Substitutions in a nanobody against the LET-99 DEP domain

This site on the DEP domain of Caenorhabditis elegans LET-99 poses a problem of mixed chemistry. Its helices present phenylalanines and methionines alongside lysines and acidic residues, so a binder has to balance burying nonpolar surface against the cost of stripping water from charges.

Target sequence: FRSNLSLKTNRRGLATAENSFSGKEAVDFLMIEMPRIIPNNVPERDKMQKFLEFMMDMNVISEAFPKKVKQRRPFSESRIYLFMK

Starting binder, a 122-residue nanobody: QWQLVESGGGLVQAGGSLRLSCTASGFTISNHDMGWYRQTAGNEREWVAFISDEGDAIYADSVKGRFTISRDNAKNTVYLQMNSLKPEDTAVYYCATRRILGGDPGNVEVYWGQGTPVTVSS

Predicted complex (target, then binder):
């Protein structure tokens, strides 16, 4: 997952985030990669979003452009994320 | 008082197998996503495997095809079957979950077990 996802520099207003990815890119990647092993495991976007939200909640990924009020937001395909070191 | 307790770690030769267990108390795992992580000395915890409350499993590339995560809701336990073990699998293994608190968007509590050490000798 981490090593194969294409990373790039993303912008939001004046802010930039290097080595980042969109939530949509991560879901699209997982939709392609996950079902190759188990024939009865049909990939669904909501299952991939659920997994990515778990990864965010476990601090494996985080928002690149968080709100000033540091309240956790649910995962969204429209947001930009980073892998945590 | 949500607790997770890992067990089943130990010393094994390369190519061998171990099965790890993670038993929950204070809640039932039936409605919760669960994960396995591992950590080597001086490094961050690395995600290993995820299983949804519906039983859908996802694996890190480094363990795919060798490890299998499963759940037994009747025993309130999640398992990690580790086959074809390599020396690079040596780590302390942790299970984890999160609790999403209702009524407050994005309010999450994270729970970790104490860890169970696994050593794979060459």

All structures and effects on binding came from computation, and none was measured. Residues were numbered sequentially along each chain, without an antibody scheme. Each round started from the parent, the best design up to that point.

Round 1. When A96Y was introduced, the predicted complex was weaker. In the parent, this CDR3 alanine only grazed target F54 and M58; with tyrosine, the binder could not be placed reliably. The ring may have been too large for the space. The starting design stayed as parent.

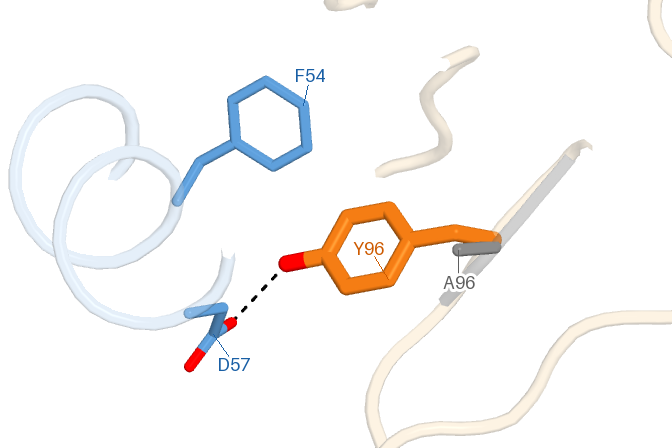
A96Y near target F54 and D57, with the parent overlaid on the new pose, the old side chain gray, the new one orange and target residues blue. Throughout, dashed lines are the polar contacts of just the one model drawn; some don't hold up in repeat predictions, and the text doesn't count them.

Round 2. Under D56Y, predicted affinity went up sharply. The CDR2 aspartate had formed a salt bridge with target K47, whereas the tyrosine lay against target L30, E33, M34, I37 and F51. The binder shifted, and its framework Y37 gained a hydrogen bond to the backbone of target M58. Either adding the ring or removing a charge beside this largely nonpolar patch could have accounted for the gain. D56Y was carried forward.

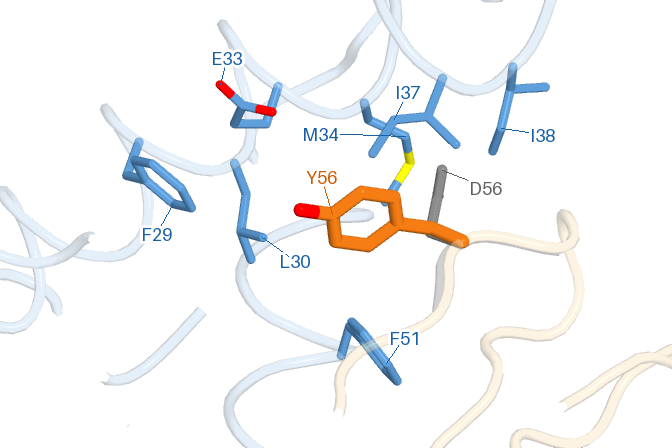
D56Y with target F29, L30, E33, M34, I37, I38 and F51, the parent overlaid on the new pose.

Round 3. F50E came out far behind the parent in predicted binding. This CDR2 phenylalanine had nestled among target F51, F54, M55, M58 and V60, and the glutamate variant found no dependable binding mode. Burying a carboxylate among those nonpolar side chains was probably too costly. F50 was kept.

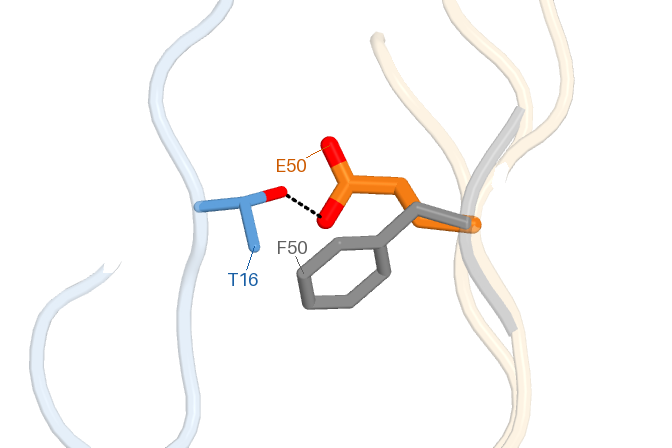
F50E with target T16, the parent overlaid on the new pose.

Round 4. The binder was modified through A57T/G106R, and its computed affinity fell. Neither original residue had touched the target consistently. T57 in CDR2 now hydrogen-bonded to the backbone of target I37, while R106 in CDR3 hydrogen-bonded to target Q71 and lay against target R72. However, the binder moved and its Y37 lost the bond to the target backbone, which may have outweighed the additions. Neither substitution could be blamed alone, and the pair was dropped.

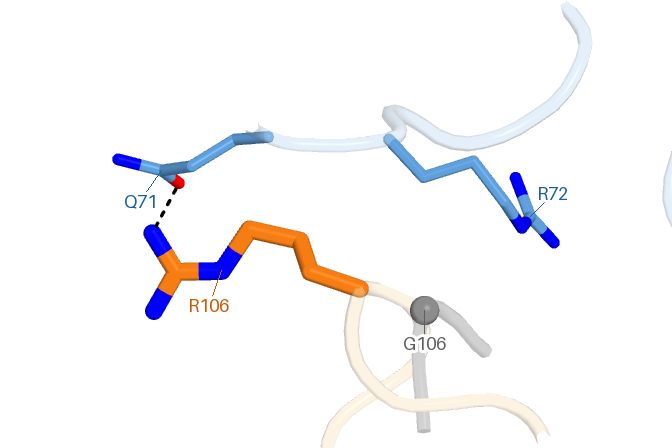
G106R with target Q71 and R72.

Round 5. Carrying R98Q, the binder was predicted to attach much less firmly. The CDR3 arginine had formed a salt bridge with target D57 and rested on target F54 and M58. With the shorter, neutral glutamine, no convincing complex emerged, suggesting that the charge and reach of arginine anchored this loop. R98 stayed.

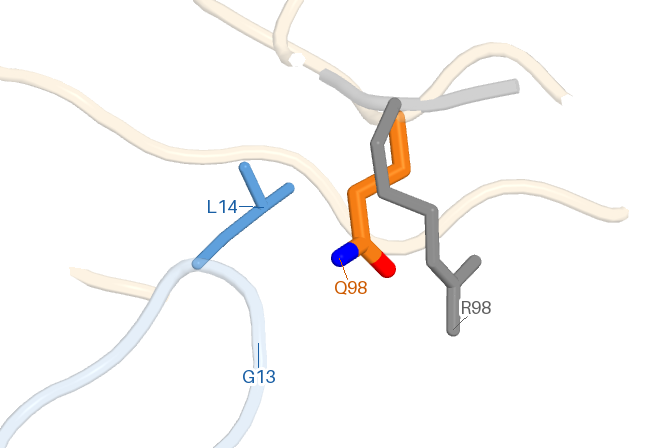
R98Q with target G13 and L14, the parent overlaid on the new pose.

Round 6. The Y56A variant's modelled grip was about as tight as before. Of the tyrosine's partners, alanine retained only target M34, while binder W47, Y59 and D61 picked up contacts with target F1. Since the ring was dispensable, the gain in round 2 probably owed much to removing aspartate, although the new contacts may also have compensated. The parent kept Y56.

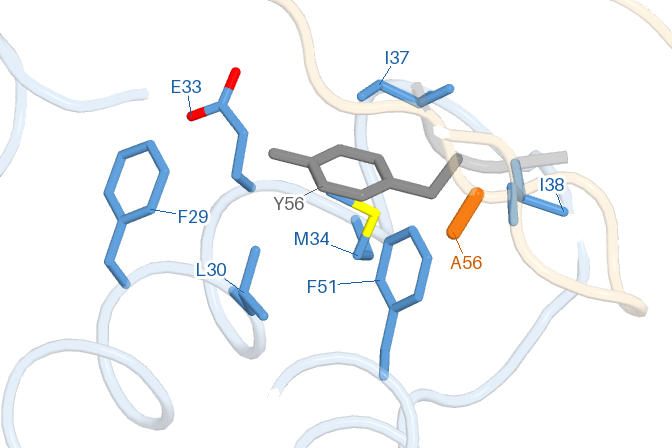
Y56A with target F29, L30, E33, M34, I37, I38 and F51.

Round 7. When I58F was introduced, the predicted complex was far weaker. The CDR2 isoleucine had fitted against target F1, F51 and M55, and phenylalanine left the binder's placement uncertain. Both side chains are hydrophobic, so the bulk or shape of the ring was the likely problem. The parent was unchanged.

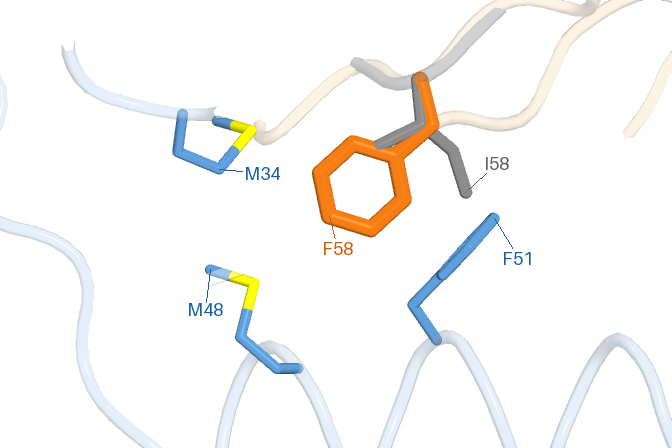
I58F with target M34, M48 and F51, the parent overlaid on the new pose.

Round 8. Under I58R/V110M, predicted affinity went down steeply. Binder I58 had occupied the nonpolar site just described, and V110 in CDR3 had touched target M58. The variant gave no trustworthy pose. A charge at position 58 was a plausible cause, but the two substitutions were not separated, and both were discarded.

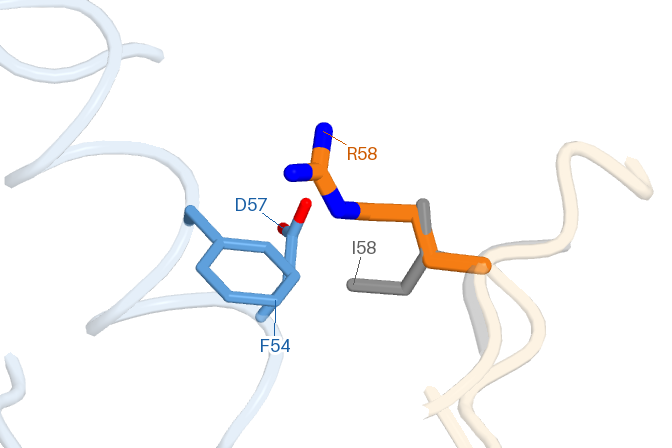
I58R with target F54 and D57, the parent overlaid on the new pose.

Round 9. V108R came out roughly level with the parent in predicted binding. Like the CDR3 valine, arginine leaned on target D57, and it added a hydrogen bond to that residue's backbone. It also brought a positive charge close to target R72, and binder R98 lost contact with target M58. These effects may have cancelled, and V108 was retained.

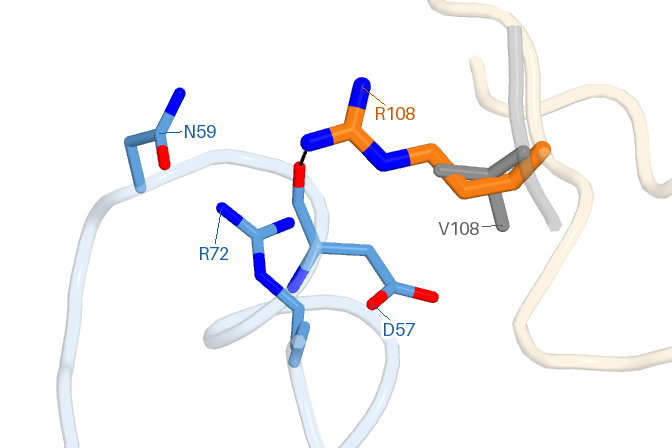
V108R with target D57, N59 and R72.

Round 10. The binder was modified through D33Y/A57T, and its computed affinity rose. Position 33 in CDR1 met target F51 and F54 both before and after, but now offered them an aromatic ring in place of a carboxylate. Binder T57 only brushed target M34, I37 and F51, while binder Y56 gained contact with target I38 and a hydrogen bond to target N41. This round alone could not divide the credit. Both substitutions were carried forward.

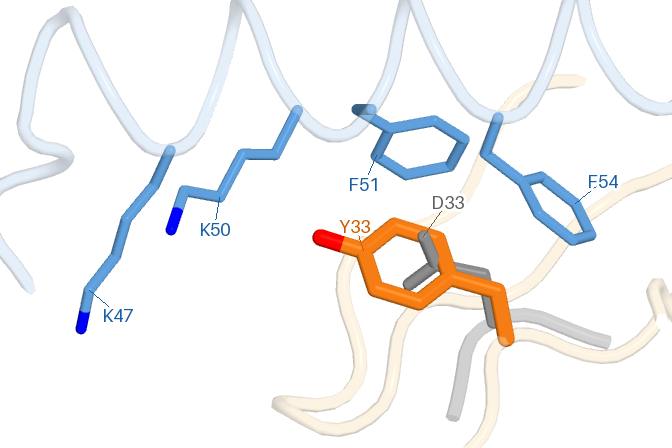
D33Y with target K47, K50, F51 and F54.

Round 11. Carrying I58L, the binder was predicted to attach slightly more firmly. Leucine preserved the contacts with target F1, F51 and M55 and also reached target L30. Moving the branch point without adding volume apparently suited a site that had not accepted phenylalanine. I58L joined the parent.

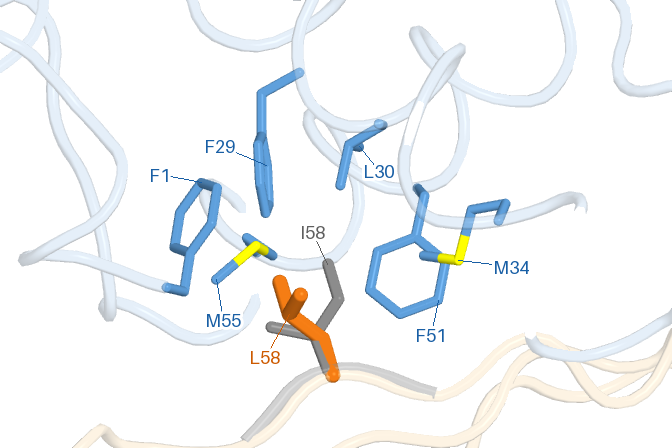
I58L with target F1, F29, L30, M34, F51 and M55.

Round 12. The F50L variant's modelled grip was looser than before. Leucine still touched target F51, F54 and M55 but no longer reached M58 or V60. Together with round 3, this suggested that nonpolar character preserved the pose, while covering the whole patch took the larger ring. F50 remained.

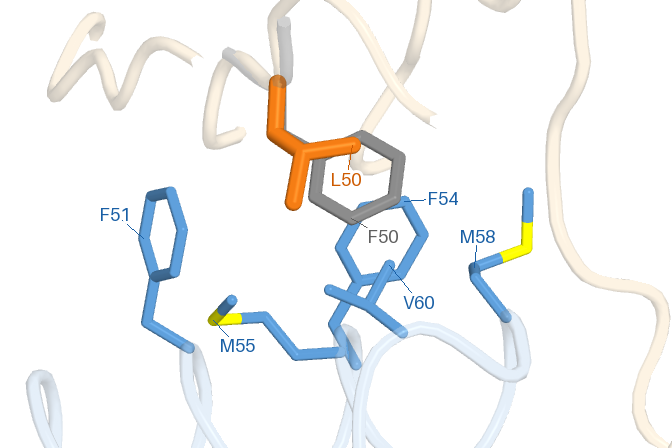
F50L with target F51, F54, M55, M58 and V60.

Round 13. When Y33D was introduced, the predicted complex was weaker. Tyrosine had covered target K50, F51 and F54; aspartate made a salt bridge with K50 and kept F54 but lost F51. The pose shifted, taking binder Y37 off target M58. Because T57 stayed in place, this reversion isolated a contribution from Y33, whose packing seemed worth more than the ion pair. Y33 was kept.

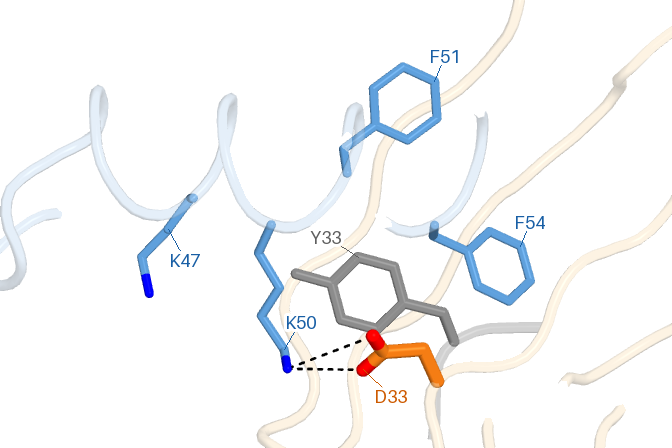
Y33D with target K47, K50, F51 and F54.

Round 14. Under T57F, predicted affinity went down. Threonine had merely skimmed the target, whereas phenylalanine settled against target I37. Meanwhile, target F1 lost its contact with binder W47 and its backbone hydrogen bond with binder Y59. The added bulk may have disturbed that edge of the interface. T57 stayed.

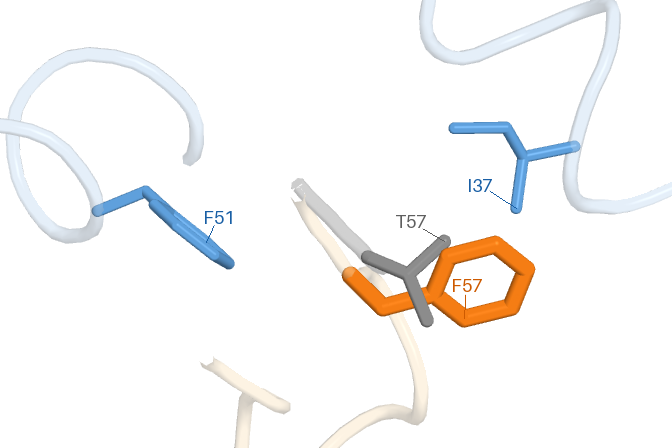
T57F with target I37 and F51.

Round 15. Y33I/Y56D came out far behind the parent in predicted binding. Binder I33 held on to target F51 and F54 but lost K50. Binder D56 touched only target M34, giving up I38, M48, F51 and the hydrogen bond to N41. A penalty for aspartate here would fit rounds 2 and 6, though Y33I may also have contributed. Neither was adopted.

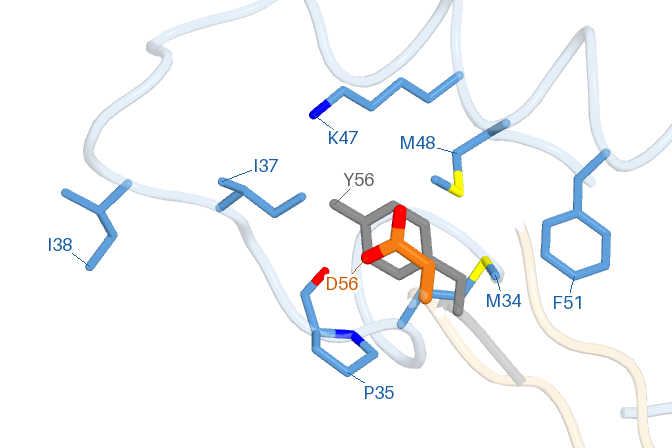
Y56D with target M34, P35, I37, I38, K47, M48 and F51.

The best design was the one from round 11, carrying D33Y/D56Y/A57T/I58L. It was predicted to bind far better than the start, with moderate confidence in the modelled interface.

Final sequence: QWQLVESGGGLVQAGGSLRLSCTASGFTISNHYMGWYRQTAGNEREWVAFISDEGYTLYADSVKGRFTISRDNAKNTVYLQMNSLKPEDTAVYYCATRRILGGDPGNVEVYWGQGTPVTVSS

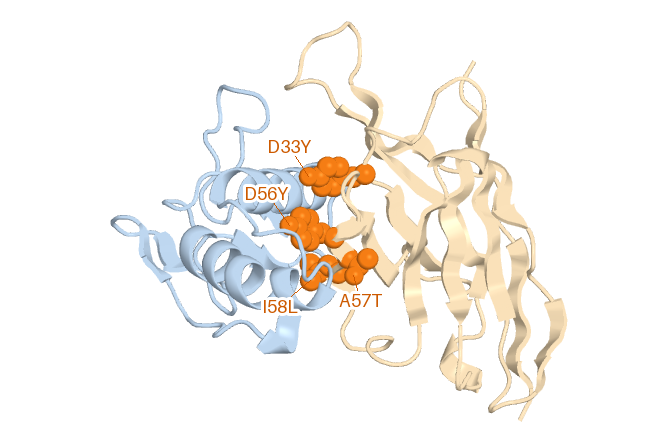
The final complex, with the target pale blue, the binder pale orange and side chains that differ from the start as orange spheres.

The predictions favored a binder that covers the target's nonpolar face around F51, F54, M55 and M58 with well-fitted, uncharged side chains. On the binder, that meant phenylalanine at 50, tyrosine at 33, and leucine or, nearly as good, isoleucine at 58, supported by framework Y37 and W47. Position 56 accepted either tyrosine or alanine. Charge was favored at binder R98, paired with target D57. The things to avoid, by these predictions, were acidic residues at binder positions 33, 50 and 56, even where a salt bridge was available, a smaller side chain at 50, loss of the arginine at 98, and bulky rings at 57, 58 and 96.